The target is methylated-DNA-protein-cysteine methyltransferase-like protein.

Target sequence: MSESSAPDPRRQALFQALAAIPPGRVVSYGQLAELAGLGRGARWAGWMLGRLPKGSTLPWHRVIAADGRPSLTRDSPSGREQRERLRAEGVMLHEDRVDMRRYRWNPAEGVE

Starting minibinder sequence: SEEQRELMRVIRKFLRDLKTDPDPDAAFNVIFFALAKLRNAGVDKSDIIDAIRIYKAKDAKNASKYQEMIDFLKEHN

This is the structural model for those sequences.
């Protein structure tokens, strides 16, 4: 969107896809971009999630790398928060990785 | 600030580890989240770019990925 006052449909689509991820499931940044209809927008998706304010209710914690690594190291406050929120939803981390085969959300199967 | 310094340590560790990462595409996709966190914390874009350039000089095989980070930071606030 080139105009500052107009909604950015890419931003809206991204946040709609983000909001749809159910608790106890995760997606990769690439999967999030694909769900939002953005194609290869994984890096922009990561940027947009990182720009969310601290009080955001959007479930950024459910978005991780495709290899299961969380978004920041456990040495950072946001990295600790992500891990805590995932564990609270029943997402197990083994050696600081999420088993993506077990926990990756597959909306095509109708699992919610 | 202390938060800024802590996030810069995290980013420098991330950049340092990237050279030997077995899945560099997965690592590079995650780093944009971290770059955004630095900007939210008020870290100057130039300080982040300077740090990236140091690691770009040390990791020729990923040079285009580092340059993508730099270009992205220049184009986004």
């Amino acid at each position: 969107m080139s105009e500052s006052s107009a909604p950015d449909p890419r931003r809206q689509a991204l946040f709609q896809a983000l909001a749809a991820i159910p608790p106890g499931r995760v997606v990769s940044y690439g999967q999030l971009a694909e769900l939002a209809g953005l194609g290869r927008g994984a890096r922009w998706a990561g940027w947009m999630l990182g720009r969310l304010p601290k009080g955001s209710t959007l479930p950024w914690h459910r978005v991780i790398a495709a290899d299961g690594r969380p978004s920041l190291t456990r040495d950072s406050p946001s990295g600790r928060e992500q891990r805590e929120r995932l564990r609270a939803e029943g997402v197990m981390l083994h050696e600081d990785r999420v088993d993506m085969r077990r926990y990756r959300w597959n909306p095509a199967e109708g699992v919610e | 600030s202390e938060e800024q310094r802590e996030l810069m340590r995290v980013i420098r560790k991330f950049l340092r580890d990237l050279k030997t990462d077995p899945d560099p595409d997965a690592a590079f996709n995650v780093i944009f989240f971290a770059l955004a966190k630095l900007r939210n914390a008020g870290v100057d874009k130039s300080d982040i770019i300077d740090a990236i350039r140091i690691y770009k000089a040390k990791d020729a095989k990923n040079a285009s990925k580092y340059q993508e980070m730099i270009d992205f930071l220049k184009e986004h606030n």

However plausible they look, the structures and binding effects described here are computed predictions, not measurements.

## Round 1: F33S

With F33S, in binder helix 2, predicted affinity is far lower than for the starting design, which remains the running best. The phenylalanine sits among target G46, L49, G50, W60, S71 and L72, whereas the serine variant cannot be placed reliably. A small polar group probably leaves this largely nonpolar pocket unfilled.

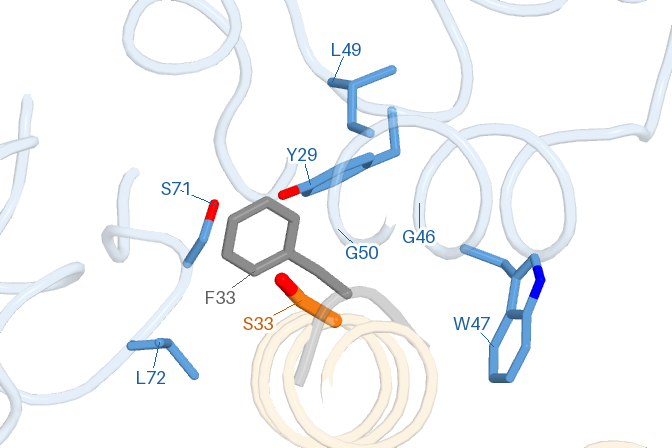
F33S overlaid on the earlier pose near target L49, G50, S71 and L72, with the old side chain gray, the new one orange and target residues blue. In every panel, a dashed line is a polar contact in that particular model; a bond that most other predictions lack is treated as absent in the text.

## Round 2: H76N

H76N, in the binder's C-terminal loop, scores far below the running best and is dropped. Histidine rests against target W47, and with asparagine no dependable binding arrangement emerges. Both side chains can form hydrogen bonds, so the ring's contact with the tryptophan may be what matters.

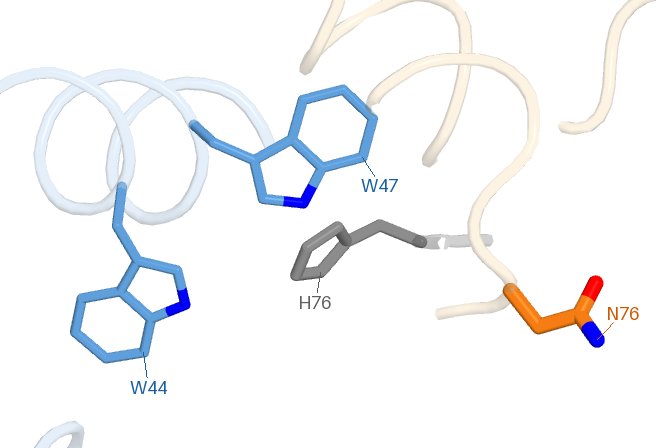
H76N overlaid on the earlier pose, beside target W44 and W47.

## Round 3: N29W

N29W in binder helix 2 leaves predicted affinity about the same and is not kept. The asparagine only grazes target Y29, A42 and R43. Tryptophan lies against the last two, and binder F72 also reaches target R43, but the added contact brings no evident benefit.

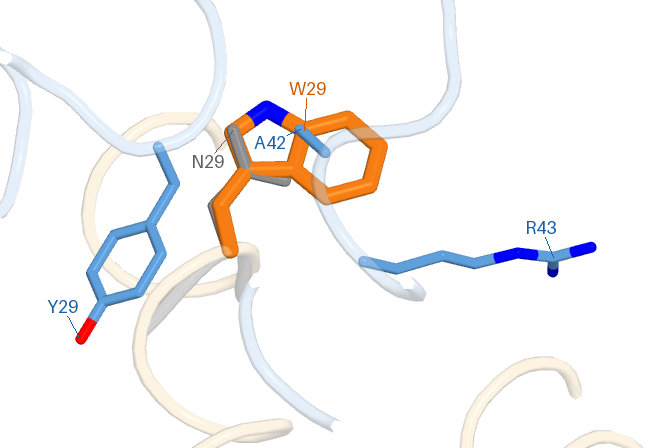
N29W with target Y29, A42 and R43.

## Round 4: F28E+F72M

F28E+F72M, in binder helices 2 and 4, scores about level with the running best, which stays in place. Glutamate forms a salt bridge with target R43, which binder F28 hardly reaches. Methionine keeps the contact binder F72 makes with target W44 but loses target W47. The substitutions may each be neutral, or their effects may cancel.

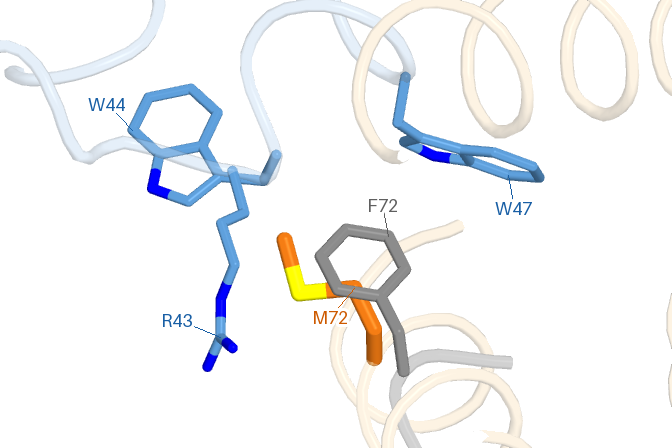
F72M with target R43, W44 and W47.

## Round 5: E6V+V30N

With E6V+V30N, in binder helices 1 and 2, the modelled interface improves greatly, and the pair is carried forward as the running best. Binder E6 only skims the target's D75–P77 stretch, while valine settles against target S76. At binder position 30, valine touches target Y29, A65 and S71; asparagine keeps the S71 contact and hydrogen-bonds to the backbone of target P70.

Binder K13 and F14 also gain contacts with target T73 and L72, respectively. A closer fit along this target loop, whose backbone offers polar partners, may explain the gain, though neither substitution can be credited alone.

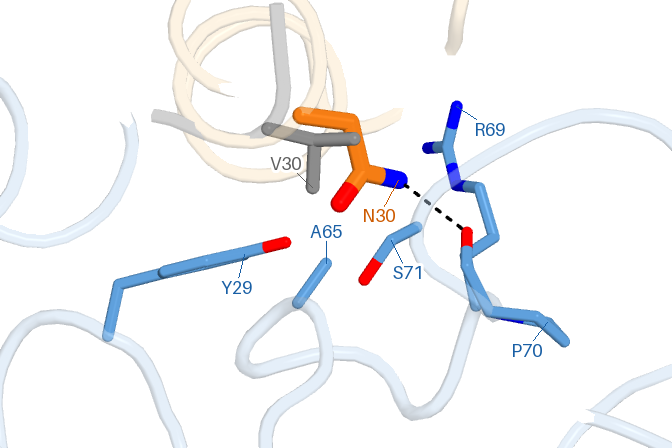
V30N with target Y29, A65, P70 and S71.

## Round 6: F33L

F33L in binder helix 2 is expected to reduce affinity, so phenylalanine stays. On the target, leucine retains G50, S71 and L72 and picks up Y29 and G46, but loses L49 and W60. Taken with the serine result, this suggests that a smaller hydrophobic group only partly replaces the aromatic ring in this pocket.

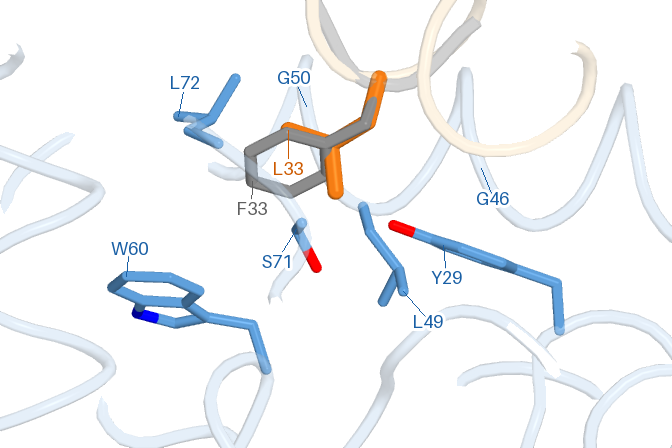
F33L among target Y29, G46, L49, G50, W60, S71 and L72.

## Round 7: V10H

Predicted affinity is lower with V10H in binder helix 1, and the running best keeps valine. Valine lightly brushes target L72, T73 and S76, whereas histidine presses against L72 and hydrogen-bonds to the target's S71 backbone. Binder K13 and F14, however, lose their contacts with that loop. The bulkier residue may gain its contacts at its neighbours' expense.

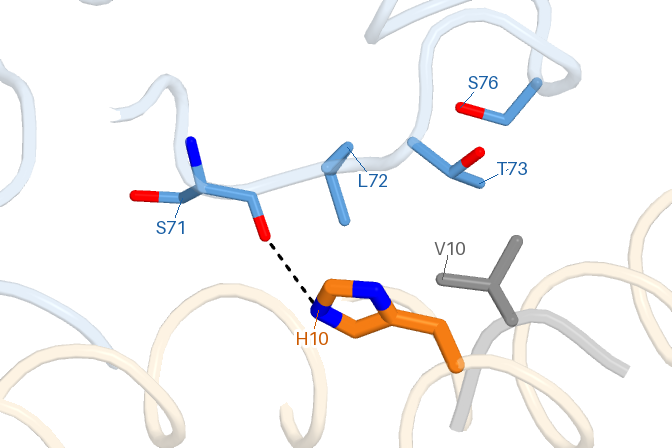
V10H beside target S71, L72, T73 and S76.

## Round 8: L35F

L35F in binder helix 2 makes little difference to predicted affinity and is not adopted. Leucine and phenylalanine both lie against target W47. The aliphatic side chain seems to supply enough nonpolar surface here, with no clear advantage from a ring.

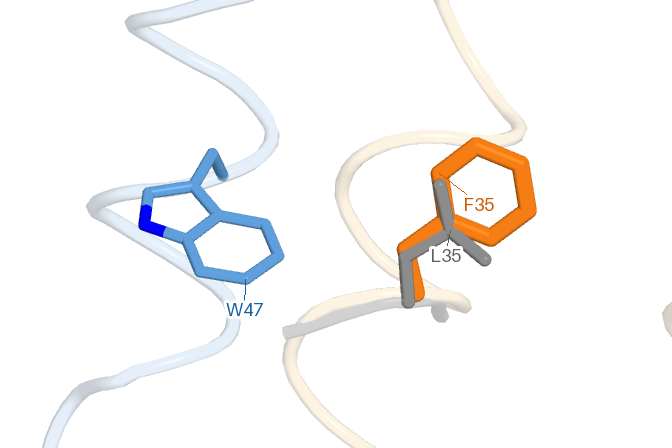
L35F beside target W47.

## Round 9: N29E+A36S

The modelled interface deteriorates with N29E+A36S, both in binder helix 2, and neither is kept. Glutamate trades the asparagine's contact with target Y29 and hydrogen bond to target R43 for a bond to the target's A66 backbone. Serine keeps the alanine's contacts with target W47, G50 and R51 and adds hydrogen bonds to the backbone there.

Meanwhile, binder N40 loses its bonds to the target's G50 backbone and R51 side chain. The hydroxyl may disturb this close-fitting region, but the effects of the two substitutions cannot be separated.

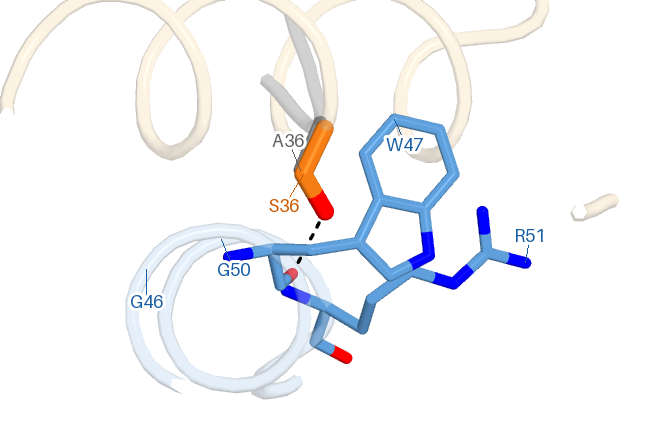
A36S with target G46, W47, G50 and R51.

## Round 10: L73F

L73F in binder helix 4 scores below the running best and is set aside. Either side chain contacts target W47. Elsewhere, binder N29 gains contacts, but binder V6, K13 and F14 lose theirs with target S76, T73 and L72. The larger ring may shift the binder enough to loosen helix 1.

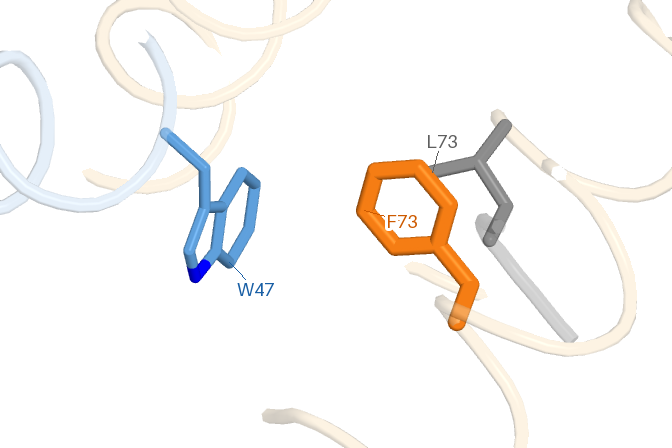
L73F beside target W47.

## Round 11: D21M

D21M, in the loop between binder helices 1 and 2, is expected to reduce affinity and is not carried forward. Aspartate forms a salt bridge with target R69, while methionine finds no lasting partner. Losing the charge pair is the likely cost, although binder K13 and F14 also lose their target contacts.

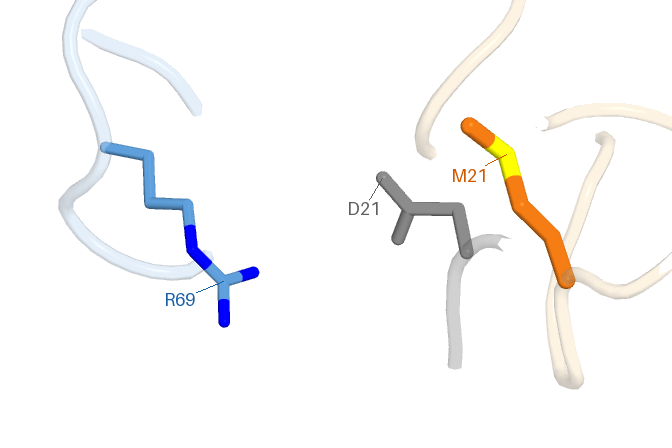
D21M beside target R69.

## Round 12: A36G

Predicted affinity is higher with A36G in binder helix 2, and this variant becomes the running best. Alanine sits against target W47, G50 and R51, which glycine scarcely touches. Binder K37 gains a hydrogen bond to target S78 and binder R39 comes against target R51, although binder N40 loses its bond to the target's G50 backbone. Glycine usually costs helix stability, but removing the methyl group may let the neighbours fit better.

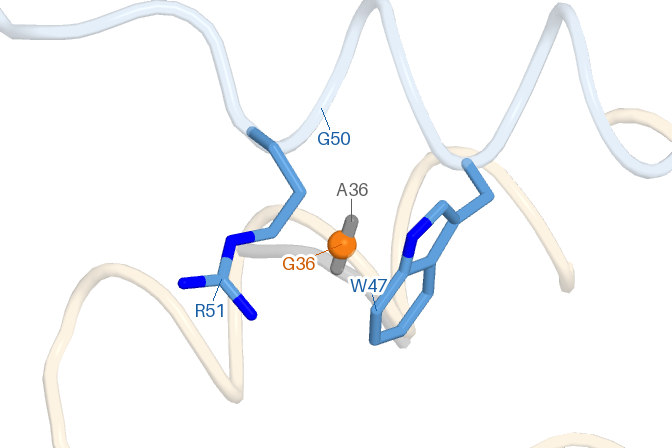
A36G facing target W47, G50 and R51.

## Round 13: G36W

G36W, at the same binder position, scores far below the running best, so glycine stays. Glycine makes only slight contact with target W47, G50 and R51, and the tryptophan variant has no trustworthy placement. Light contact need not mean spare room: the target helix probably passes too close to admit a large ring.

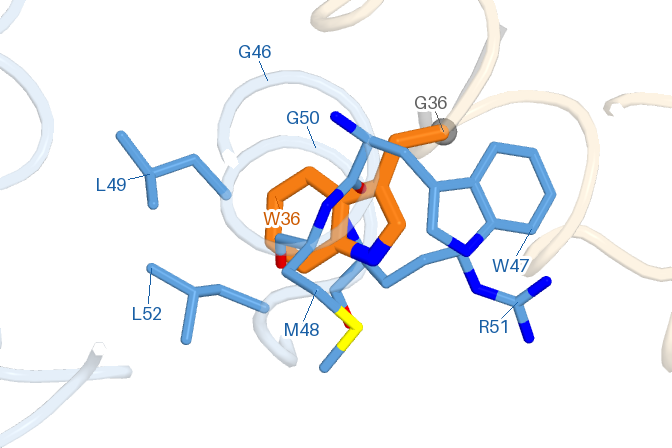
G36W overlaid on the earlier pose, with target residues G46 through L52.

## Round 14: F28V

F28V in binder helix 2 is expected to enhance affinity and joins the running best. In this background, both phenylalanine and valine lean against target R43, so a small side chain appears sufficient. The contacts do not explain the gain, especially as binder E3 loses a salt bridge to target K54 and binder L73 loses contact with target W47.

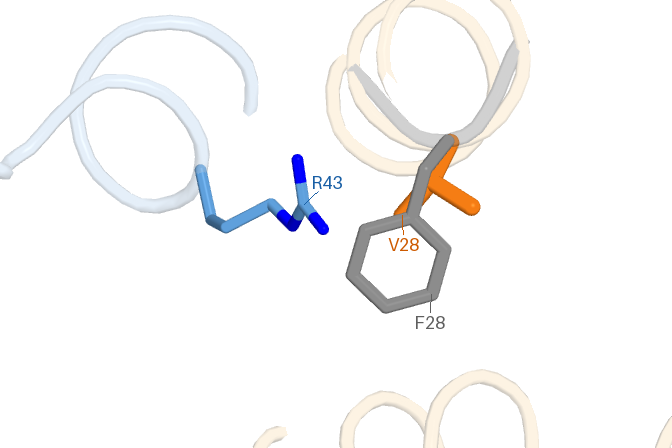
F28V beside target R43.

## Round 15: F14S

With F14S in binder helix 1, predicted affinity is essentially unchanged, and the running best stands. Phenylalanine contacts target L72 and T73, whereas serine has no steady partner. The salt bridge from binder R9 to target D75 also disappears, suggesting that these particular contacts contribute little.

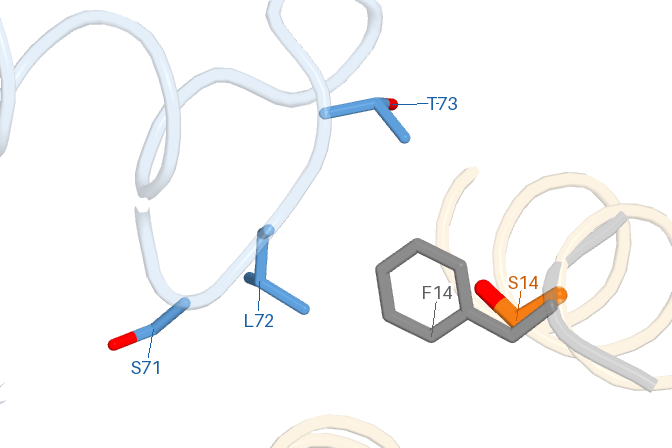
F14S near target S71, L72 and T73.

## Round 16: N29D

N29D in binder helix 2 scores on a par with the running best and is not retained. Contact with target Y29 persists, and the hydrogen bond to target R43 becomes a salt bridge. Binder N30 loses its hydrogen bond to target Y29, which may offset any benefit from the charge.

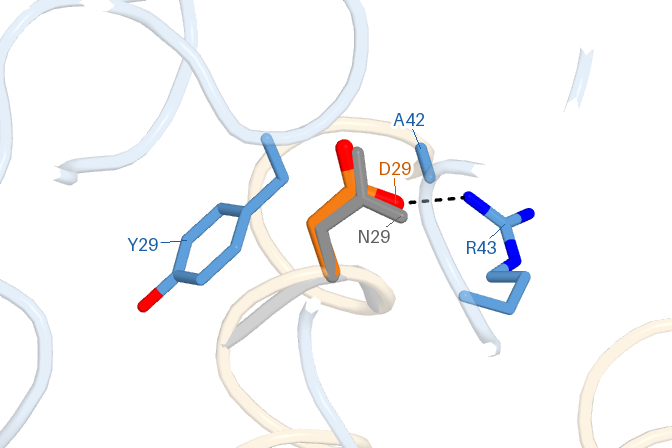
N29D with target Y29, A42 and R43.

## Round 17: E68D

E68D in binder helix 4 is expected to have little effect on affinity, and glutamate stays. Both acids form a salt bridge with target R43, so either length appears workable. Binder D25 and N29 lose their polar links to that arginine, while binder E3 regains its salt bridge with target K54.

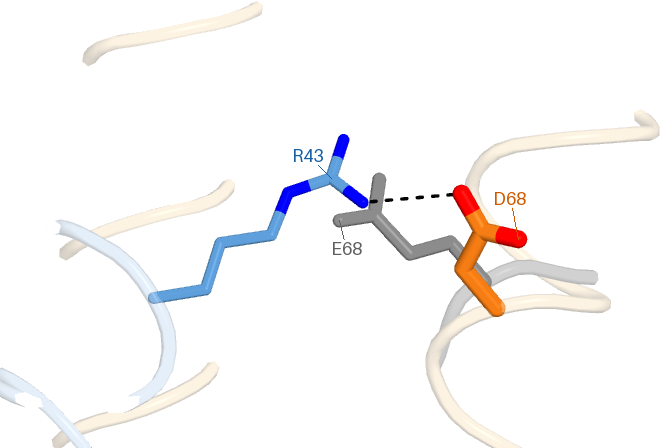
E68D beside target R43.

## Round 18: F72D

The modelled interface deteriorates sharply with F72D in binder helix 4, and the substitution is discarded. Phenylalanine lies against target W44 and W47; aspartate gives up both for a salt bridge with target R43. Since methionine is tolerated here alongside F28E, the likely need is for nonpolar bulk beside the tryptophans, which a charge pair does not replace.

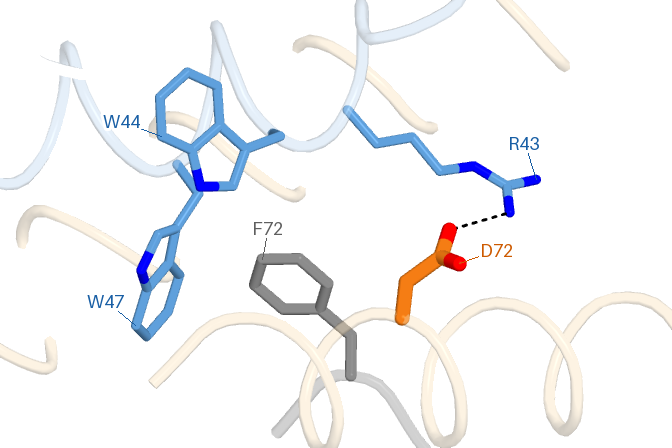
F72D with target R43, W44 and W47.

## Round 19: F14L

F14L in binder helix 1 scores about the same as the running best and does not replace it. Phenylalanine contacts target L72 and T73, while leucine only grazes L72. As with serine, reducing the contact at this position seems to cost little.

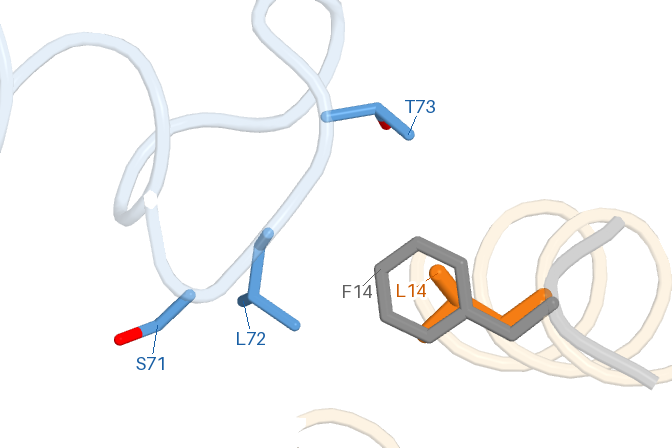
F14L near target S71, L72 and T73.

## The overall best

The overall best design carries E6V+F28V+V30N+A36G. Its predicted affinity is far higher than that of the starting design, and its interface is modelled with confidence.

Final sequence: SEEQRVLMRVIRKFLRDLKTDPDPDAAVNNIFFALGKLRNAGVDKSDIIDAIRIYKAKDAKNASKYQEMIDFLKEHN

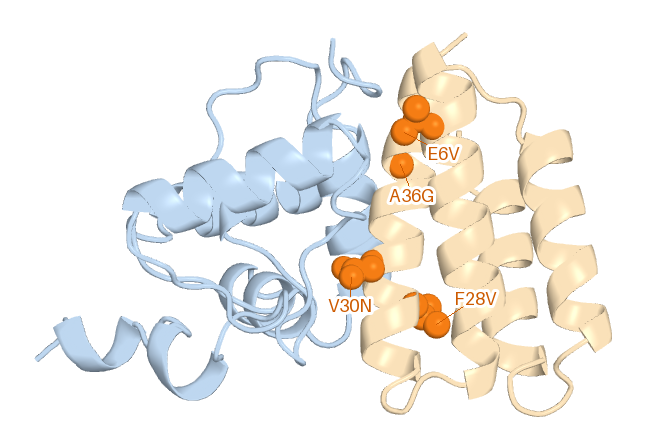
The whole final complex, with the target pale blue, the binder pale orange and the side chains that differ from the start as orange spheres.

## What this target wants from a binder

The predictions favor a binder whose helix 2 lies close to the target helix bearing W47 and G50. Binder position 33 does best with phenylalanine, reaching the pocket that includes target L49, W60 and L72. The target's W44 and W47 call for a sizeable nonpolar side chain at binder position 72, and the histidine ring at binder position 76 is strongly preferred to asparagine. At binder position 36, glycine is the best of the residues tried, and at 28, valine is favored over phenylalanine.

Around this core, the predictions favor aspartate at binder position 21, facing target R69. They also favor the combination of binder V6 and N30 along the target's P70–S76 loop, one offering a compact nonpolar contact and the other a hydrogen bond to the backbone. Binder positions 14 and 29 tolerate the single substitutions tried, 35 accepts leucine or phenylalanine, and 68 accepts either acid.

The binder changes to avoid are small polar or charged residues at 33 or 72, loss of the acid at 21, and added bulk at 36, as well as histidine at 10 and phenylalanine at 73. New salt bridges to target R43 bring no predicted gain in the variants that make them, and an added contact is best judged together with what its neighbours lose.